Side-chain replacements in a minibinder against a GIY-YIG nuclease

The target was a GIY-YIG nuclease family protein, or possibly one domain of it, from a Candidatus Aenigmatarchaeota archaeon. All structures and binding effects described here were computed, and none was measured.

Target sequence: MGKGVYALIIKLDKEKTIPVGKLGFITFKPGFYVYAGSAMNSLEKRIQRHFSKTKALHWHIDYFLLHAKPLEARTLEKPKHWECRLARFLEKISDSFIPKFGSSDCKCKSHLFFFQKDPRKSKAFQRKFNNR

The starting design was a helical minibinder of 87 residues: QIDDPDILDMLEANGVDYKDKKAVKAFLKKFLGKYNEKQAIKQIGKAMKENGVDADAQEKTKKEYKKYMKSLKKAYKKLKKEEAAQQ

Here is the predicted structure of the unmutated complex.
Amino acid sequence: MGKGVYALIIKLDKEKTIPVGKLGFITFKPGFYVYAGSAMNSLEKRIQRHFSKTKALHWHIDYFLLHAKPLEARTLEKPKHWECRLARFLEKISDSFIPKFGSSDCKCKSHLFFFQKDPRKSKAFQRKFNNR
Amino acid sequence: QIDDPDILDMLEANGVDYKDKKAVKAFLKKFLGKYNEKQAIKQIGKAMKENGVDADAQEKTKKEYKKYMKSLKKAYKKLKKEEAAQQ
Repeated sequence: MGKGVYALIIKLDKEKTIPVGKLGFITFKPGFYVYAGSAMNSLEKRIQRHFSKTKALHWHIDYFLLHAKPLEARTLEKPKHWECRLARFLEKISDSFIPKFGSSDCKCKSHLFFFQKDPRKSKAFQRKFNNR
Repeated sequence: QIDDPDILDMLEANGVDYKDKKAVKAFLKKFLGKYNEKQAIKQIGKAMKENGVDADAQEKTKKEYKKYMKSLKKAYKKLKKEEAAQQ
């Protein structure tokens, strides 16, 4: 159980040019990244897979995570269409994004967003995932 | 005339306007010349090995990437042929 959407918080320590599947080689700035995703079977298993190192590469995020460290994930128990809503929210508060990253099947500009500062310290980010 | 969604996504991710055929041709020429299949496979393989990805998953990933490189070469050759026909 546990269907929903998530924001995966990731740290990249050094600038790197990474081959990202069919997107080709993309240069990533050092800093923090947030990836917006969904899981329609199990959020826990999907998030655990992102932290696993022994997996085949299926998604764009899999290539990035070979070089960047996943720190934690924040979840919302919402239907699948909330993935793009979360992505649009992250776009508004982020410093930049990687075009077409993880968004081949949707109208969103991206599902991977760059932050110079740790997004967990952002009030806007905190409020999105607090359930008060 | 590029309608492959994977190639269109790649172009957008790299800031290349798919409607500008000259820009697309230049990008593909540079990419295929500098980031060739051998270099890309080596880099991906090294990263997967360092992360403990098993050999079967590594081979599957390399095979899929080789197939994509072929499609990029075909797209590039088609653009060259179209440009030559317009002279």

Its first helix made salt bridges from Asp6 and Asp9 to target Lys22 and Lys100, and laid Met10 and Ala13 against target Leu23. Phe31 in the second helix and Tyr35 and Ala40 in the third gathered around target Phe25. The third helix continued past target Pro19, Leu66 and Leu57, while the fourth touched target Ala56, Leu57, Tyr63 and Lys22. Each variant was compared with the reference, the best design up to that point, which at first was this one.

Met48Ile was predicted to impair binding. Met48, in the third helix, had rested on target Leu57, and the variant gave no reliable pose. Isoleucine is also hydrophobic, but its shorter, branched shape may have fitted less well than flexible methionine.

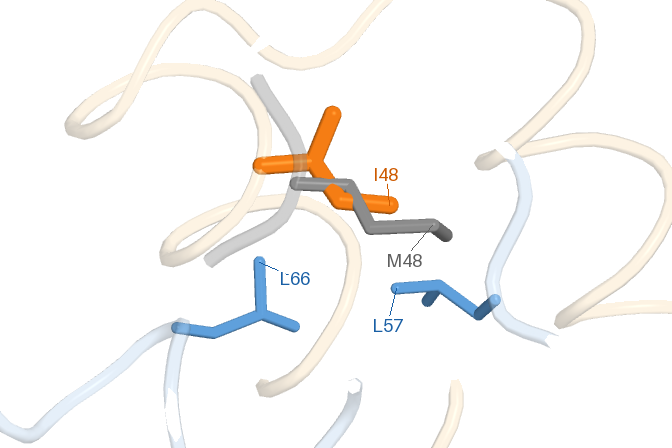
Met48Ile near target Leu57 and Leu66, with the old side chain gray, the new one orange and target residues blue. These views use one predicted model apiece and draw its polar contacts as dashes; the description keeps to bonds found in a majority of the models.

The Met10Arg variant was predicted to bind less avidly than the reference. Met10 had lain against target Leu23, and with arginine the binder could not be placed with confidence. A long, positive side chain plausibly suited neither that leucine nor the neighboring target Lys22.

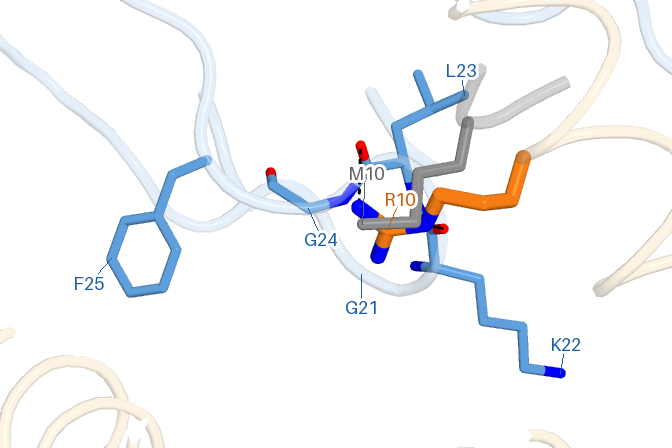
Met10Arg beside the target stretch from Gly21 to Phe25.

The Glu12Tyr variant's computed affinity stayed about level with the reference. Glu12, in the first helix, had leaned on target Lys100 without forming a salt bridge. Tyrosine kept that contact and reached target Pro99 as well, but the added packing brought no evident benefit, and Glu12 was retained.

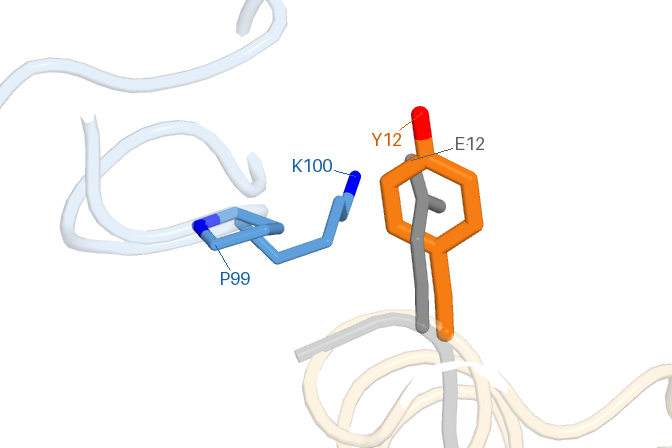
Glu12Tyr with target Pro99 and Lys100.

Ala47Trp was expected to weaken binding. Ala47 had sat against Leu66 of a target helix, and no convincing complex emerged with tryptophan. The space between the two helices may have been too tight for a large double ring.

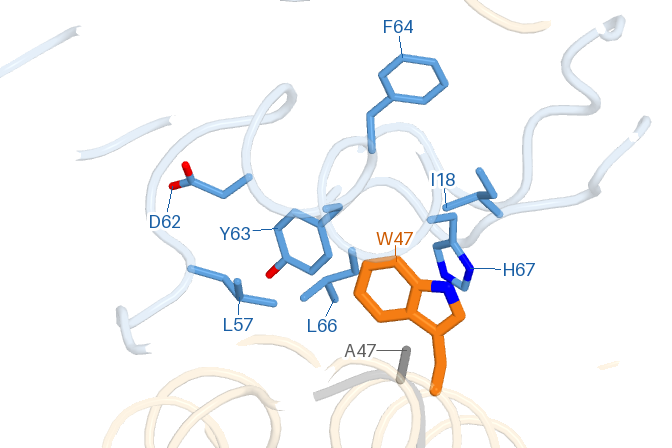
Ala47Trp, laid onto the earlier design's pose, among target residues including Tyr63, Leu66 and His67.

The Tyr35Phe variant was predicted to bind about as well as the reference. Both rings packed against target Phe25, which suggested that the hydroxyl contributed little. Tyr35 stayed.

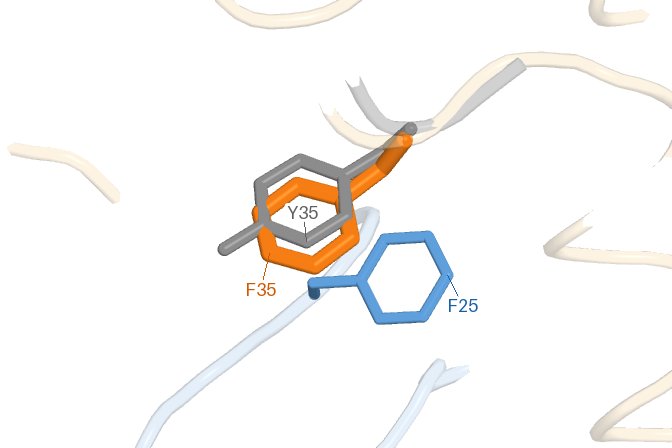
Tyr35Phe next to target Phe25.

The Met48Phe variant's modelled affinity sank below the reference. Where methionine had met target Leu57, phenylalanine left the binding pose uncertain. Together with the isoleucine result, this suggested that the site needed a particular shape as well as a nonpolar side chain.

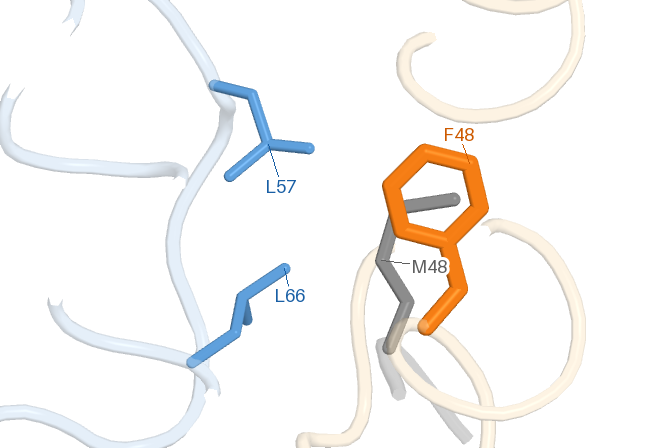
Met48Phe near target Leu57 and Leu66.

Tyr65Lys was predicted to impair binding. Tyr65, in the fourth helix, had only grazed target Gly21 and Phe25, yet the lysine variant had no dependable pose. Such faint contacts did not explain the result, although the ring may have helped support the binder's own fold.

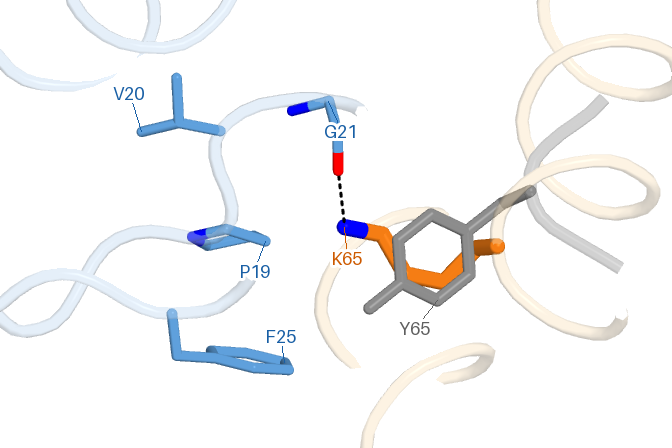
Tyr65Lys with target Pro19, Val20, Gly21 and Phe25.

The Met10Ser variant was expected to bind far more avidly than the reference. Like methionine, serine touched target Leu23, but it also hydrogen-bonded to that residue's backbone. A short side chain with a hydroxyl may have let the helix settle against the strand edge, as neither methionine nor arginine could. Elsewhere, binder Asn36 gained packing on target Phe25, Ala40 on Pro19 and Met48 on Leu66. Binder Asn51 stopped packing on Leu66 and Thr61 on Tyr63, and Tyr68 lost its hydrogen bond to the Lys22 backbone. This variant became the reference, and Ser10 was carried forward.

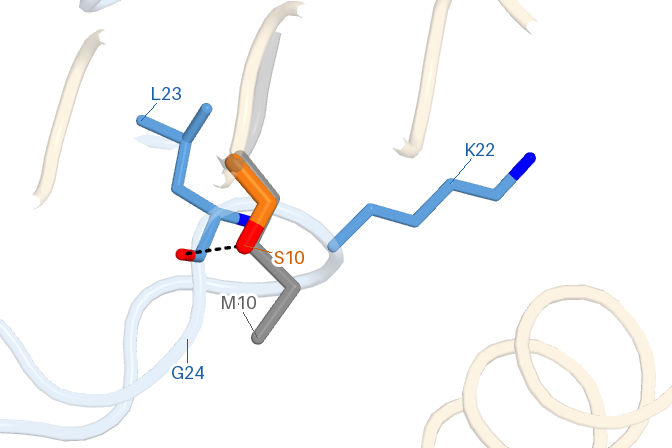
Met10Ser beside target Lys22, Leu23 and Gly24.

The Ala57Glu variant's predicted affinity fell far below the new reference. Binder Ala57, in the fourth helix, had touched target Ala56. Glutamate reached target Leu57 too, but the pose shifted. Binder Asn14 moved its hydrogen bond from the backbone of Leu23 to that of Phe25, while Ala13 picked up target Ile26 and Phe31 picked up Phe25. The Asp6 salt bridge to Lys22 and the Ser10 packing on Leu23 were lost. A larger, charged group against this nonpolar stretch of loop may have pushed the binder out of register.

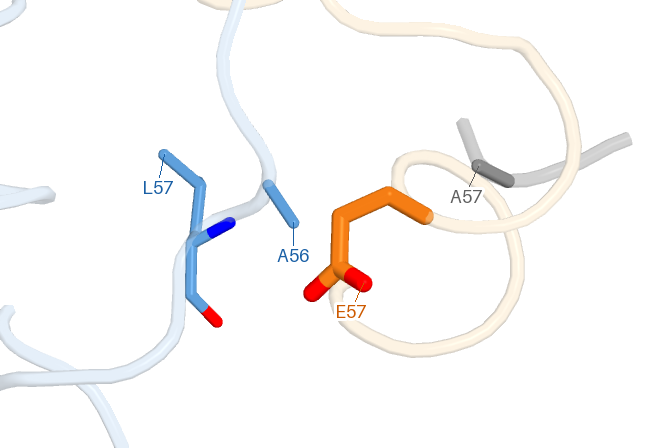
Ala57Glu with target Ala56 and Leu57, the old binder laid onto the new pose.

Lys60Asp was predicted to reduce binding. Lys60, also in the fourth helix, had just brushed target Ala56, and aspartate made no lasting contact. So small a change in contacts explained little, though aspartate's poor helix-forming tendency or the reversed charge may have mattered.

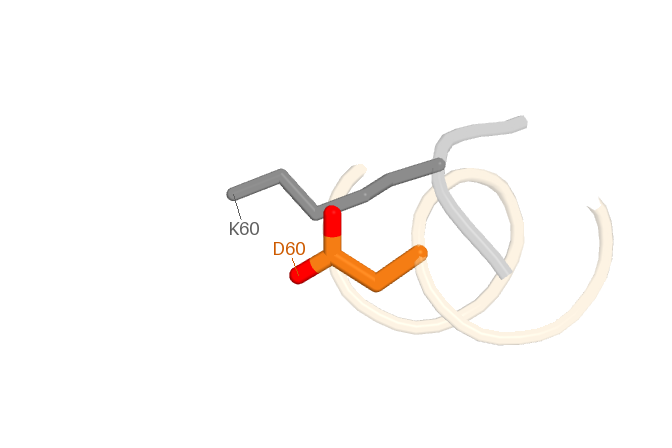
Lys60Asp, the old binder laid onto the new pose, with no target residue close enough to be drawn.

The Asn51Asp variant was expected to bind much less avidly than the reference. Asn51, in the third helix, had packed on target Lys53 and hydrogen-bonded to the backbone of Leu66. With aspartate, no trustworthy pose was found. The two are nearly the same size, but aspartate cannot donate a hydrogen bond to a backbone carbonyl, and the nearby lysine apparently did not compensate.

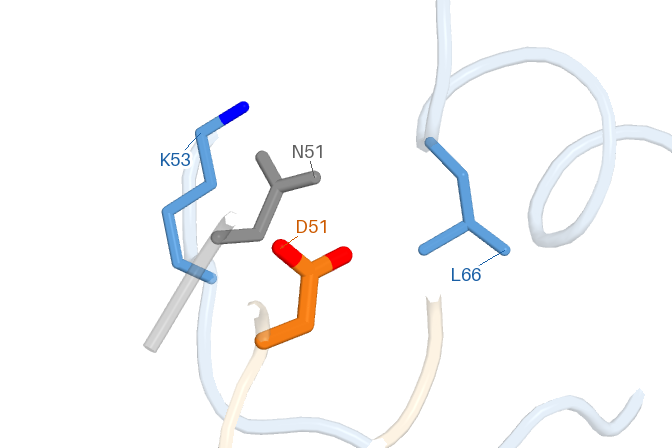
Asn51Asp with target Lys53 and Leu66.

The Met48Gln variant's computed affinity dropped well below the reference. Met48 by then touched both Leu57 and Leu66 of the target. Glutamine kept only Leu66, and binder Thr61 lost its hydrogen bond to the Leu57 backbone. Glutamine has similar length and flexibility but a polar tip, so the site seemed to want both methionine's shape and its hydrophobicity.

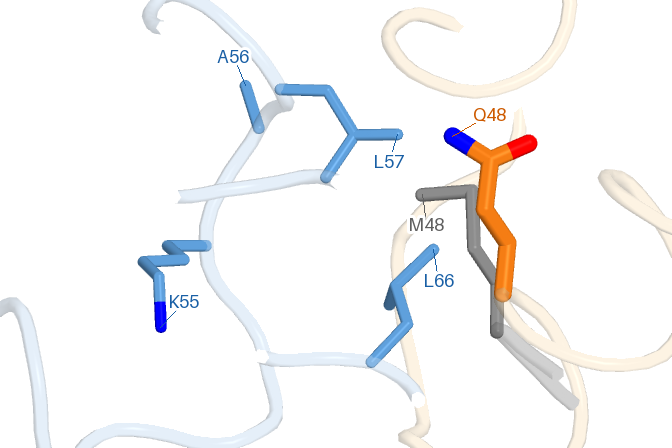
Met48Gln with target Lys55, Ala56, Leu57 and Leu66.

Gln43Asp was predicted to impair binding severely. Gln43, in the third helix, had hydrogen-bonded to the backbone of target Thr17 and packed on Pro19. Aspartate, shorter and charged, held no stable contact, and the pose moved. As with Ala57Glu, binder Asn14 switched to the Phe25 backbone, Ala13 met Ile26, and the Asp6 salt bridge broke. Binder Phe31 traded target Gly24 for Phe25. Glutamine's reach to the strand may have helped fix the binder's position.

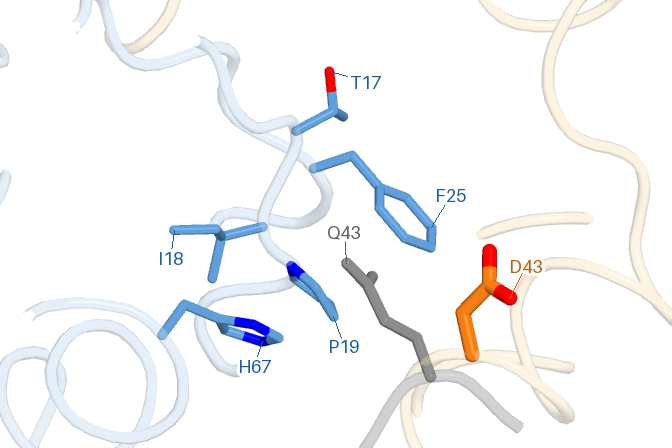
Gln43Asp with target Thr17, Ile18, Pro19, Phe25 and His67.

The Tyr68Gln variant was predicted to bind far more avidly than the reference. Tyr68, in the fourth helix, had packed on target Gly21 and Lys22, whereas glutamine touched only Lys22. The contacts did not account for the gain, but a slimmer, flexible side chain may have relieved crowding at this turn. The variant became the reference, carrying both Ser10 and Gln68.

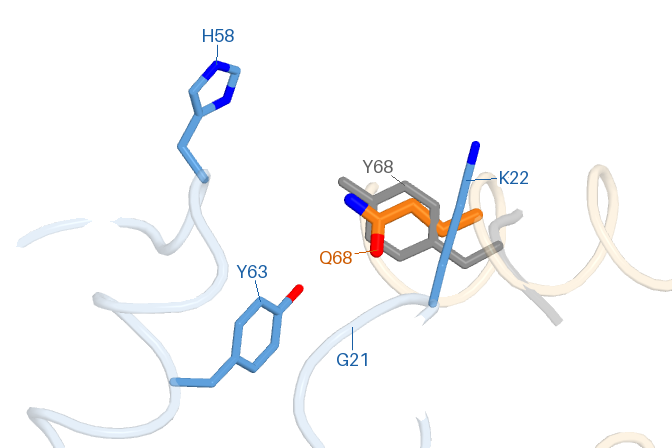
Tyr68Gln with target Gly21, Lys22, His58 and Tyr63.

With Gln43Asp made on this new background, the modelled affinity sank far below the reference. Gln43 had been touching target His67 as well as Thr17 and Pro19, and aspartate kept none of them steadily. The binder slid again, with Ser10 and Asn14 bonding to the Phe25 backbone and Ala13 meeting Ile26. Ser10's packing on Leu23, Asn14's bond to it and the Asp6 salt bridge were lost. Gln68 thus seemed to offer no protection against the shift.

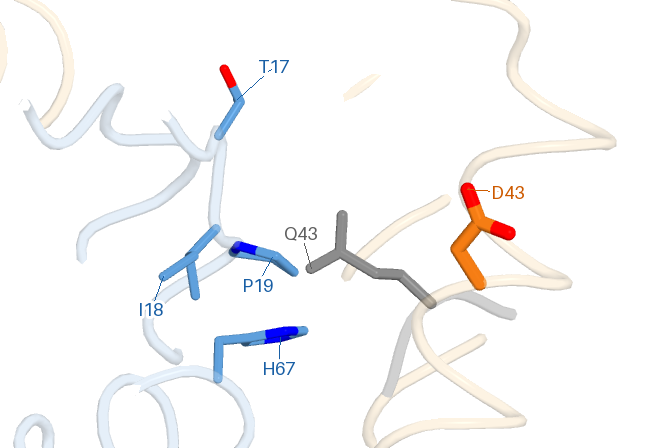
Gln43Asp with target Thr17, Ile18, Pro19 and His67.

Tyr65His was expected to weaken binding greatly. In this reference, Tyr65 lay against target Gly21 and Tyr63, and the histidine variant could not be posed reliably. Since lysine had also fared worse, the position seemed to need a large, mostly nonpolar ring.

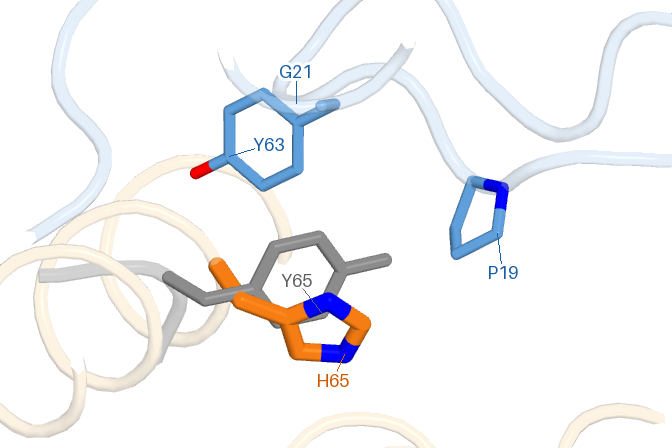
Tyr65His, laid onto the earlier design's pose, with target Pro19, Gly21 and Tyr63.

The best design overall combined Met10Ser and Tyr68Gln. It had a confidently modelled interface and was predicted to bind far better than the start.

Final sequence: QIDDPDILDSLEANGVDYKDKKAVKAFLKKFLGKYNEKQAIKQIGKAMKENGVDADAQEKTKKEYKKQMKSLKKAYKKLKKEEAAQQ

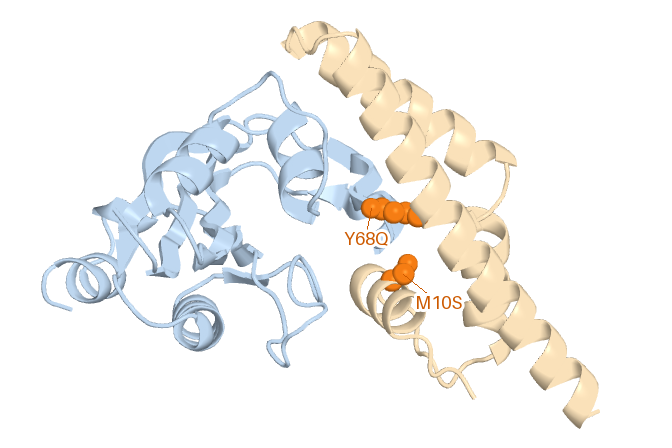
The whole final complex, with the target pale blue, the binder pale orange and the side chains that differ from the start as orange spheres.

For this target, the predictions favored short or well-placed polar side chains that meet its backbone: binder Ser10 and Asn14 at Leu23, Gln43 at Thr17, and Asn51 at Leu66. They favored flexible, nonpolar Met48 against target Leu57 and Leu66, small alanines at binder positions 47 and 57, a tyrosine ring at 65 against target Gly21 and Tyr63, and glutamine over tyrosine at 68 beside Lys22. The salt bridges from Asp6 and Asp9 to target Lys22 and Lys100 persisted in the best design but were not tested directly. Binder positions 12 and 35 tolerated the aromatic replacements tried. The changes to avoid, on these predictions, were long side chains at 10, bulk at 47, branched, aromatic or polar residues at 48, lysine or histidine at 65, and acidic residues at 43, 51, 57 and 60.